# A nanobody against a bacterial PDZ domain-containing protein

Target, a bacterial PDZ domain-containing protein or one domain of it: MAIAVDKLSAKPEFTKIVAQSNEGKSMGSVKVYVGTIPDYSYSGSGMKISGVKEGGPAEKGGLKAEDIIIKFGENEVKDIYGYMYAMSGYKPGDEVVVIVLRNNEEVPLNITLGSR

Starting binder, a nanobody (VHH): QVQLVESGGGLVQAGGSLRLSCAASGFDFGKSLMRWYRQAPGKEREWVAAILLSSGSTYYADSVKGRFTISRDNAKNTVYLQMNSLKPEDTAVYYCNVQTTSGDTGAPDYWGQGTQVTVSA

This is the structural model for those sequences.
């Protein structure tokens, strides 16, 4: 199953916001690649993944099938839209802490983001 | 080979403070996510705090926010957990943990031996 988030590209740089140099922010473009495979049947809070792409950032950072992403960097993740919004604030090569629920335990993971 | 050595645990009265240390070796310290976990008798292990060593960004479980502070000394490859305003429910074995940024699939976890913290009423 193709990862829906892989079809988006990030438009603005979001990891650094300075009042004097800001560019527009957009959820419509995501420049970073994580390699998560969403579980589209999941209806609870967070974004549950059914798996990770082999060799990708998610796998290298320790994300696993059945994880439920609840935080991406400083952003709470309540659904796939929150996940995509959070990603739009980053650039390829950035490191981000992603917090998942795994077997009802919170697990912080370090993900080094790739590029599309 | 990864080594993590915790120290600084002990017995303290409620309201007191302790500082735990985790001395680390055998991995790229500056590219790692270091974490503290704790496990009380009869309970599941729980995450307490984390620090991303490349940026210094810190993260805390809700139960310890405002009372515990994670920090680092890069020159000593050491992470600290300053625990203030301790409560009896903070009684646990505290474990230092690292998830390395090696190219290995699954980013393996490495654990220290743990240090006991006991908070008396």
């Amino acid at each position: 199953m193709a990862i829906a988030v892989d079809k988006l590209s990030a438009k603005p740089e979001f990891t650094k916001i300075v009042a004097q140099s800001n560019e527009g922010k957009s959820m419509g473009s995501v420049k970073v690649y994580v390699g998560t495979i969403p579980d589209y049947s999941y209806s609870g809070s967070g974004m549950k993944i059914s798996g990770v792409k082999e060799g990708g950032p998610a796998e290298k950072g320790g994300l696993k099938a059945e994880d439920i992403i609840i935080k991406f960097g400083e952003n709470e993740v309540k659904d796939i839209y929150g996940y995509m919004y959070a990603m739009s604030g980053y650039k390829p090569g950035d490191e981000v802490v992603v917090i998942v629920l795994r077997n009802n335990e919170e697990v912080p993971l370090n993900i080094t983001l790739g590029s599309r | 080979q990864v080594q993590l050595v915790e120290s600084g645990g002990g017995l303290v009265q409620a309201g007191g403070s302790l500082r735990l240390s985790c001395a680390a070796s055998g991995f790229d310290f500056g590219k790692s996510l270091m974490r503290w976990y704790r496990q009380a008798p009869g309970k599941e292990r729980e995450w307490v705090a984390a620090i991303l060593l490349s940026s210094g960004s810190t993260y805390y479980a809700d139960s310890v926010k405002g009372r515990f502070t994670i920090s680092r000394d890069n020159a000593k490859n050491t992470v600290y957990l300053q625990m203030n305003s301790l409560k009896p429910e903070d009684t646990a074995v505290y474990y230092c943990n690292v998830q390395t940024t090696s190219g290995d699939t699954g980013a393996p976890d490495y654990w220290g031996q743990g240090t006991q913290v006991t908070v008396s009423a």

Residues are numbered sequentially along each chain, without antibody numbering. All structures and effects on binding described here are computed, and none is measured.

The site combines a strand surface, including target E95, V97, I99 and E105 through N110, with a helical patch around target E59 and K60. In the starting nanobody, L33, R35, W47 and A50 gather around target P108, and R35 hydrogen-bonds to its backbone. In CDR2, L52 and Y59 lie against target V97, while S54 hydrogen-bonds to target E95. Framework R45 forms a salt bridge with target E105, and CDR3 reaches target E59.

Every replacement is in the binder. Each design is made from and compared with the working design, the best so far, which at first is the starting nanobody.

## K to N at position 31, G to Q at position 106

Predicted binding is essentially unchanged, and the working design stays. CDR1 position 31 has no steady target contact with either residue. In CDR3, glutamine loses the backbone hydrogen bond from G106 to target E59, which suggests that this bond is dispensable.

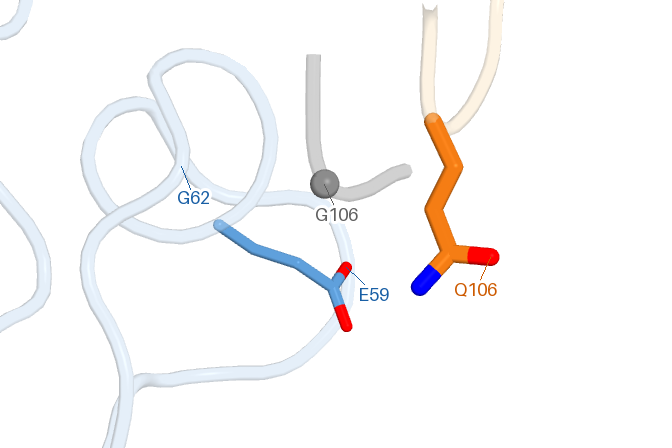
G to Q at binder position 106 near target E59 and G62, with old side chains gray, new ones orange and target residues blue. The close-ups each come from a single predicted structure, whose polar contacts are dashed; a bond that most other predictions lack is treated as absent in the text.

## T to D at position 105, G to Y at position 106

This pair is predicted to weaken binding greatly and is dropped. Both original CDR3 residues touch target E59, T105 by packing and G106 through its backbone. The replacements add charge and bulk, but the complex cannot be modelled reliably, so the cause is unclear.

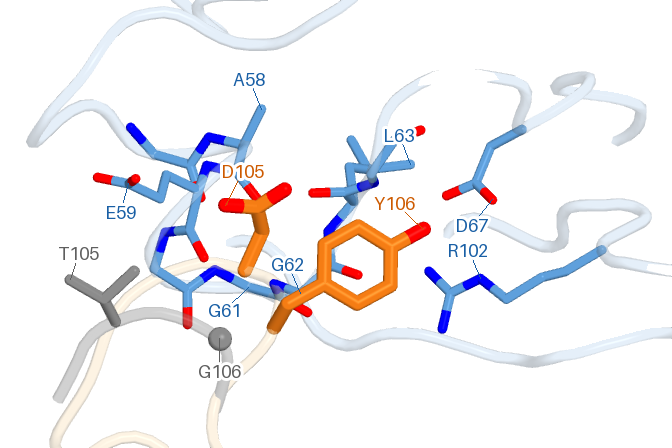
The replacements at binder positions 105 and 106, overlaid on the earlier pose near target E59, K60 and G61.

## L to N at position 52, Y to L at position 59, D to N at position 104

Binding is predicted to weaken sharply, and the working design stands. Binder L52 packs against target E95, V97 and N110, and Y59 against target V97, whereas D104 only grazes target K60. No dependable arrangement emerges. Polar asparagine and a smaller leucine may cover the valine poorly.

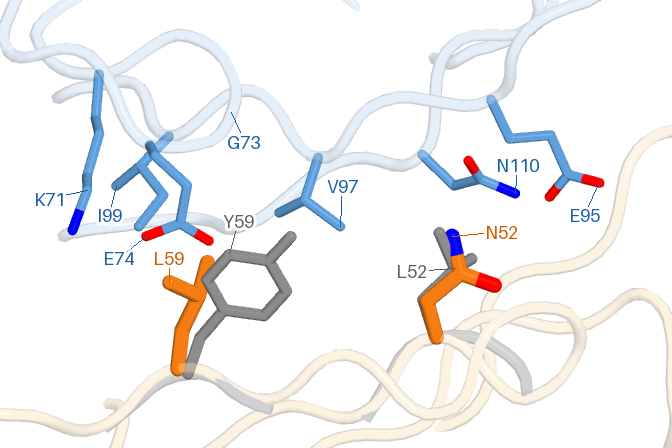
The replacements at binder positions 52 and 59, overlaid on the earlier pose near target E95, V97 and I99.

## T to I at position 105, A to L at position 107

The prediction is for much weaker binding, so neither is kept. Binder T105 rests on target E59, and A107 brushes target K60, G61 and G62. Larger hydrophobic side chains might crowd this patch, although the new placement is too uncertain to confirm it.

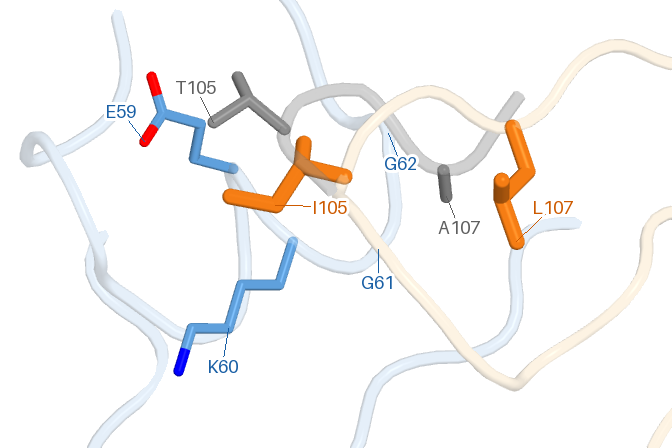
The replacements at binder positions 105 and 107, with target E59, K60, G61 and G62.

## Q to N at position 99, T to S at position 105, G to Y at position 106

These CDR3 replacements are predicted to weaken binding severely and are discarded. Binder Q99, lightly touching target G61, G62 and P108 through N110, becomes shorter, and both residues that meet target E59 change. Without a trustworthy model, their effects cannot be separated.

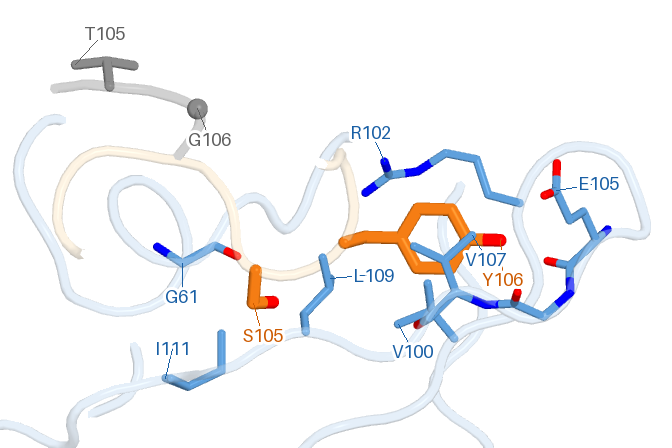
The replacements at binder positions 105 and 106, overlaid on the earlier pose, with target G61, R102, V107 and L109.

## Y to M at position 59, A to T at position 107

A large weakening of binding is predicted, and the working design remains. Methionine removes the binder's aromatic ring from target V97, while threonine puts a branched side chain where A107 skims the helical patch. Either could matter, and the binder's position is unresolved.

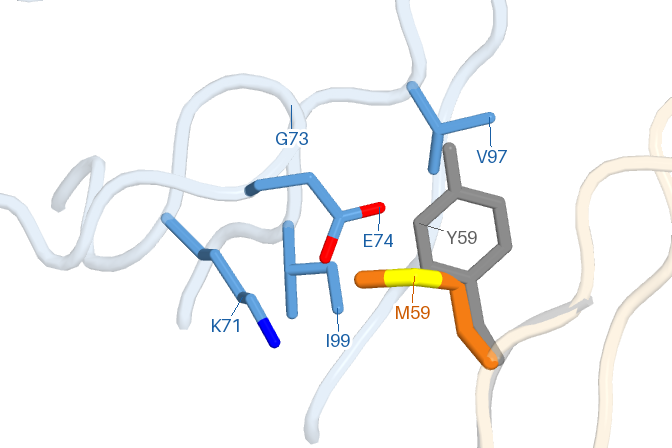
Y to M at binder position 59, overlaid on the earlier pose near target E74, V97 and I99.

## L to E at position 33, Y to F at position 59

This design is predicted to bind far more weakly and is set aside. Binder L33 in CDR1 lies against target P108, L109 and N110, where burying a charge would probably be costly. Phenylalanine keeps the ring that meets target V97 but lacks its hydroxyl. No reliable complex is obtained.

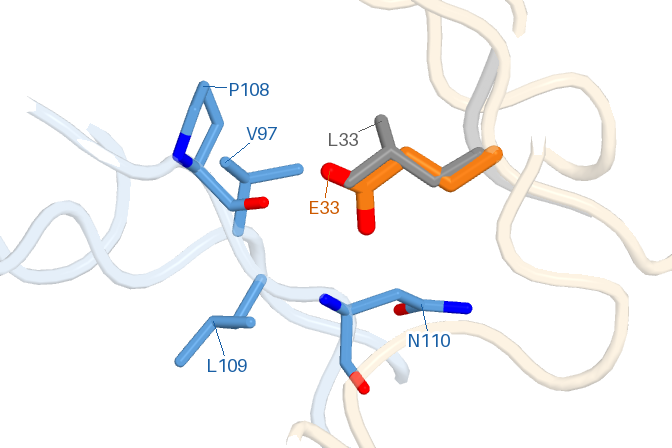
L to E at binder position 33, overlaid on the earlier pose near target P108, L109 and N110.

## T to K at position 101, G to Y at position 106, P to R at position 108

Together these are predicted to strengthen binding greatly, giving a new working design. Binder T101 only brushes target N110, but the longer lysine hydrogen-bonds to target T112. In place of glycine's backbone bond, Y106 hydrogen-bonds to target E59 and packs against target E59 and K60. Binder position 108 has no steady contact before or after, and binder Y59 gains packing on target I99.

The wider contact plausibly explains the gain, but no replacement can be credited alone. Y106 also appears in two earlier designs predicted to bind much more weakly, so its neighbors evidently matter.

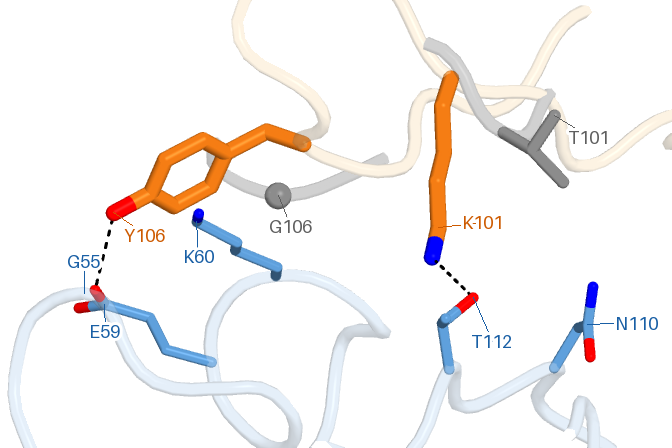
The replacements at binder positions 101 and 106, with the old binder overlaid on the new pose, near target E59, K60 and T112.

## L to T at position 52, S to P at position 54, T to Q at position 105

Binding is predicted to weaken markedly, and none is retained. Threonine offers less hydrophobic surface than binder L52 to target V97 and N110, and proline cannot reproduce the hydrogen bond from S54 to target E95. Binder T105, now hydrogen-bonded to target K60, also changes. With no credible model, these remain possible causes.

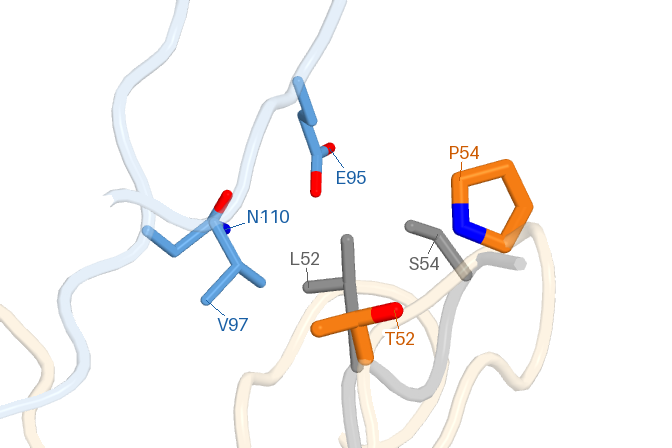
The replacements at binder positions 52 and 54, overlaid on the earlier pose near target E95, V97 and N110.

## T to M at position 105, Y to F at position 106

Predicted binding holds about level, and the working design is unchanged. Methionine exchanges the hydrogen bond to target K60 for packing. Phenylalanine loses the hydrogen bond to target E59 but still lies against target E59 and K60. Packing therefore seems sufficient here.

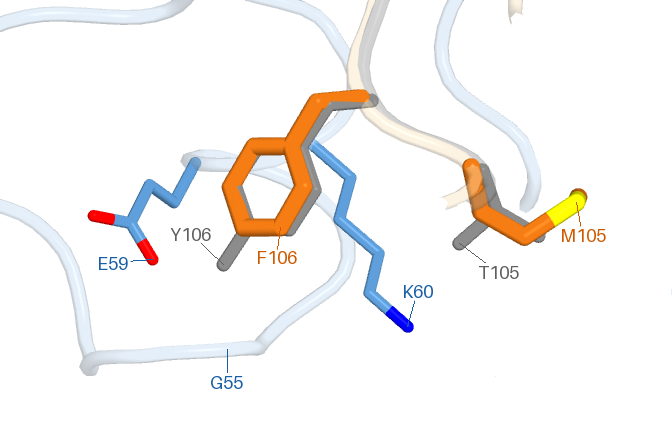
The replacements at binder positions 105 and 106, with target G55, E59 and K60.

## S to N at position 54, T to D at position 105

The pair is predicted to weaken binding substantially and is dropped. The nanobody shifts on the target, and neither new residue makes a steady contact. The hydrogen bonds from binder S54 to target E95 and from binder T105 to target K60 both disappear.

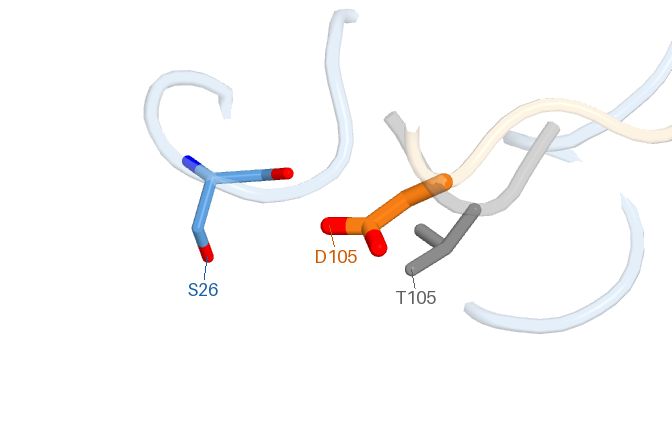
T to D at binder position 105, with the old binder overlaid on the new pose and target S26 drawn.

## L to F at position 33, S to Q at position 54, Y to S at position 59

Much weaker binding is predicted, so the working design stays. Larger residues replace binder L33 at target P108 and binder S54 at target E95. Serine cannot span the surface of binder Y59, which here covers target V97 and I99 and hydrogen-bonds to target E74. The fit probably suffers, though no convincing arrangement is found.

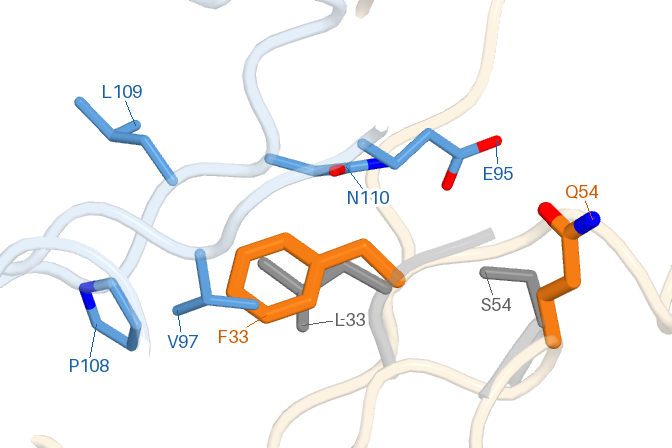
The replacements at binder positions 33 and 54, overlaid on the earlier pose near target E95, V97 and P108.

## L to R at position 33, Y to F at position 59

These replacements are predicted to weaken binding drastically and are not kept. The complex is again uncertain. Arginine, like glutamate earlier, brings charge to the largely nonpolar contact around target P108. Both designs also remove the hydroxyl of binder Y59, here bonded to target E74, so charge alone cannot be blamed.

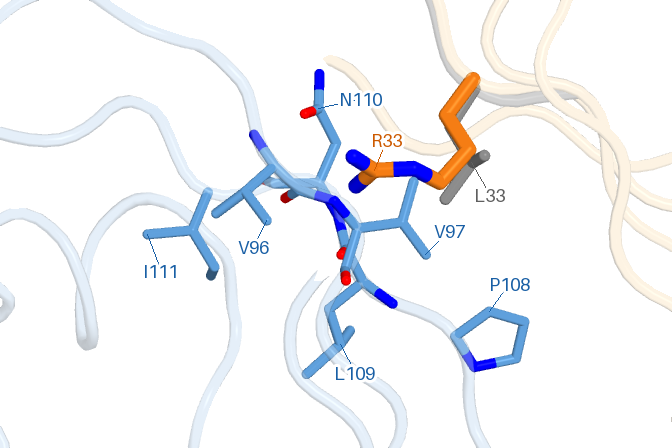
L to R at binder position 33, overlaid on the earlier pose near target V97, P108 and L109.

## S to G at position 102, T to D at position 105

This pair is predicted to strengthen binding, and the result becomes the working design. Binder position 102 has no steady contact either way, while D105 packs against target K60 in place of threonine's hydrogen bond. A negative charge near lysine may help, and glycine may ease the loop's shape. The contacts do not settle it, and the earlier D105 designs suggest that context matters.

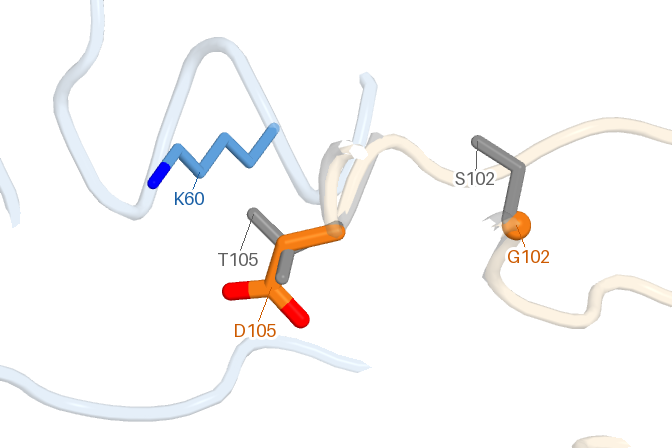
The replacements at binder positions 102 and 105, with target K60.

## S to H at position 54, Q to L at position 99, K to Q at position 101

Binding is predicted to weaken steeply, and all three are discarded. Each original residue makes hydrogen bonds: binder S54 to target E95, Q99 to the backbone of target G61 and N110, and K101 to target T112. Leucine has no polar side-chain group to stand in for glutamine's, though the model is too doubtful to show which bonds are lost.

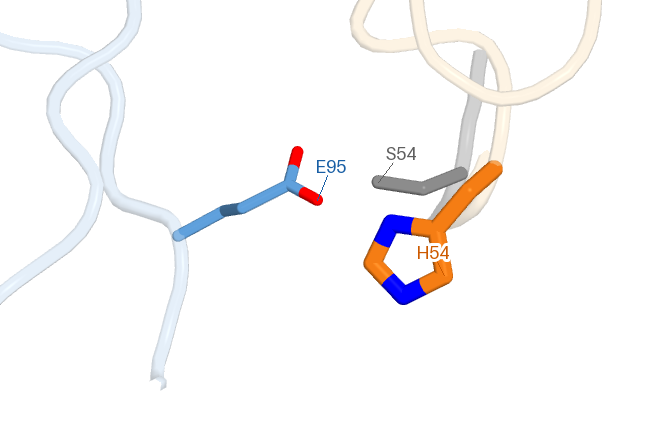
S to H at binder position 54, overlaid on the earlier pose beside target E95.

## S to D at position 57, Y to K at position 106

Here binding is predicted to weaken, and the working design stands. CDR2 position 57 makes no steady contact in either form. Lysine only grazes target E59 and K60, losing tyrosine's packing and hydrogen bond, and binder Y59 leaves target I99. Since phenylalanine is tolerated at 106, the missing ring is a likely cause.

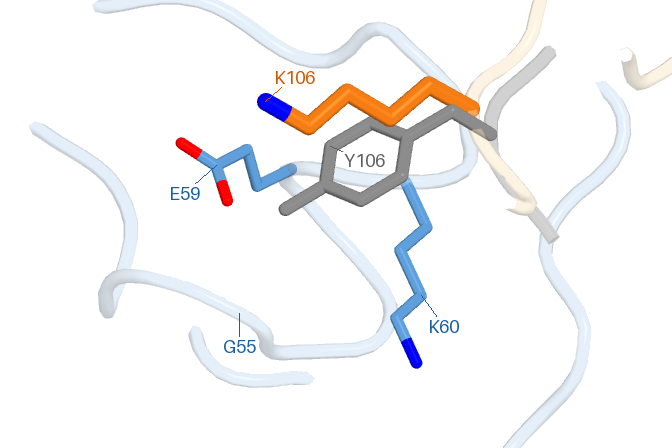
Y to K at binder position 106, with target G55, E59 and K60.

## L to M at position 33, L to K at position 52

The prediction is a pronounced weakening of binding, and both are dropped. Methionine keeps target P108 and L109 but trades target N110 for V97. Lysine gives up packing on target V97 and N110 for a salt bridge with target E95. The nanobody shifts, and binder R35 and W47 lose their packing on target P108 and I99, respectively. The salt bridge apparently cannot compensate.

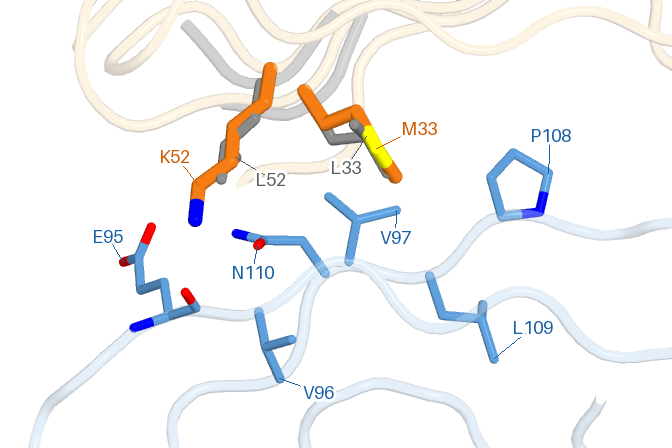
The replacements at binder positions 33 and 52, with target E95, V97, P108 and N110.

## A to V at position 50, L to F at position 52, Y to F at position 59

This design is predicted to weaken binding heavily and is not adopted. Binder V50 still touches target P108, F52 adds target V96 to leucine's contacts, and W47 gains a hydrogen bond to target E106. However, binder F59 loses target I99, and L33 loses target P108. The extra bulk may disturb a close fit around the proline.

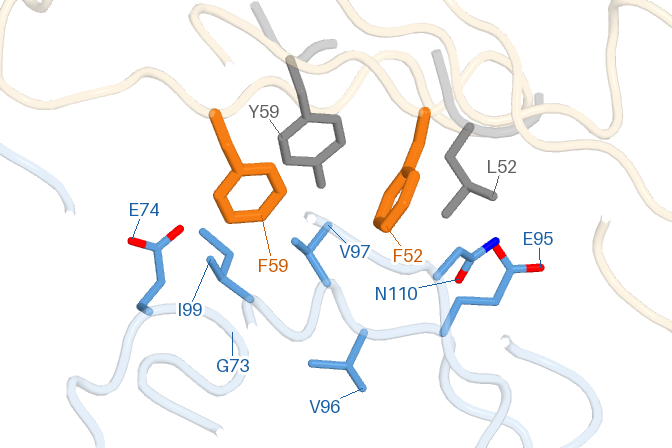
The replacements at binder positions 52 and 59, with target V96, V97, I99 and N110.

## L to I at position 33, S to H at position 54, K to S at position 101

Binding is predicted to weaken greatly, leaving the working design in place. Isoleucine reshapes the contact with target P108 through N110, histidine adds bulk at target E95, and serine is probably too short to reach target T112. No secure placement distinguishes these effects.

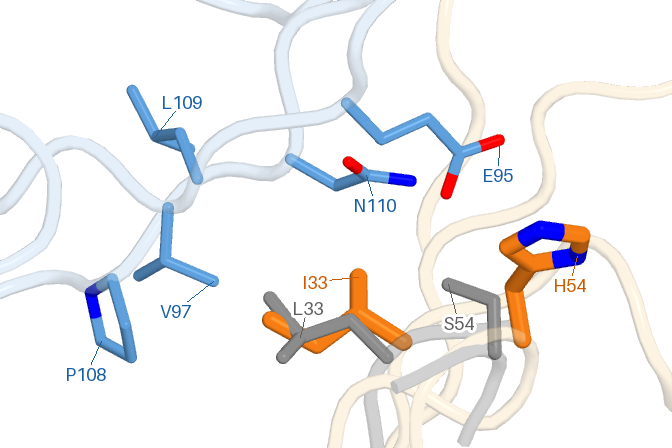
The replacements at binder positions 33 and 54, overlaid on the earlier pose near target E95, P108 and N110.

## What the target wants from a binder

The best design overall: QVQLVESGGGLVQAGGSLRLSCAASGFDFGKSLMRWYRQAPGKEREWVAAILLSSGSTYYADSVKGRFTISRDNAKNTVYLQMNSLKPEDTAVYYCNVQTKGGDDYARDYWGQGTQVTVSA

It carries K101, G102, D105, Y106 and R108, all in CDR3. It is predicted to bind far more strongly than the starting nanobody, with a confidently modelled interface.

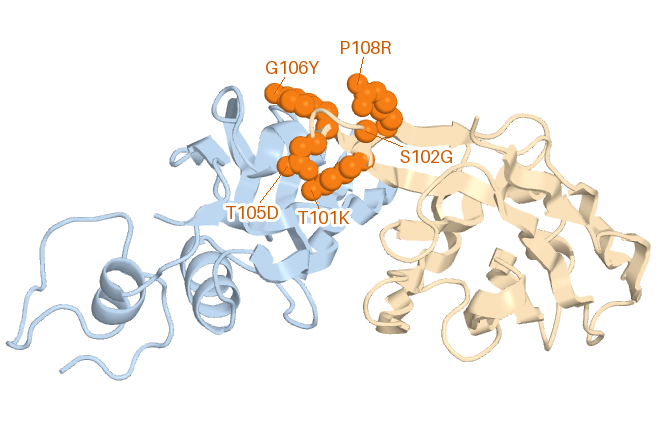
The whole final complex, with the target pale blue, the binder pale orange and side chains that differ from the start as orange spheres.

On the strands, the predictions favor preserving the original fit. Binder L33, R35, W47 and A50 enclose target P108, hydrophobic L52 and aromatic Y59 cover target V97, and small, polar S54 bonds to target E95. Every design that alters binder position 33, 52, 54 or 59 is predicted to bind much more weakly, although none tests one replacement alone.

In CDR3, the predictions favor polar side chains long enough to reach the target: Q99 for the backbone of target G61 and N110, and K101 for target T112. They also favor an aromatic ring at 106 against target E59 and K60, and a small A107 that packs on target G61 and forms a backbone hydrogen bond with target K60. Binder position 105 accepts threonine, methionine or aspartate, depending on the accompanying residues.

The predictions argue against charge or added bulk at the contacts with target P108 and V97, against lysine in place of the ring at binder position 106, and against gaining a salt bridge or hydrogen bond at the expense of existing packing.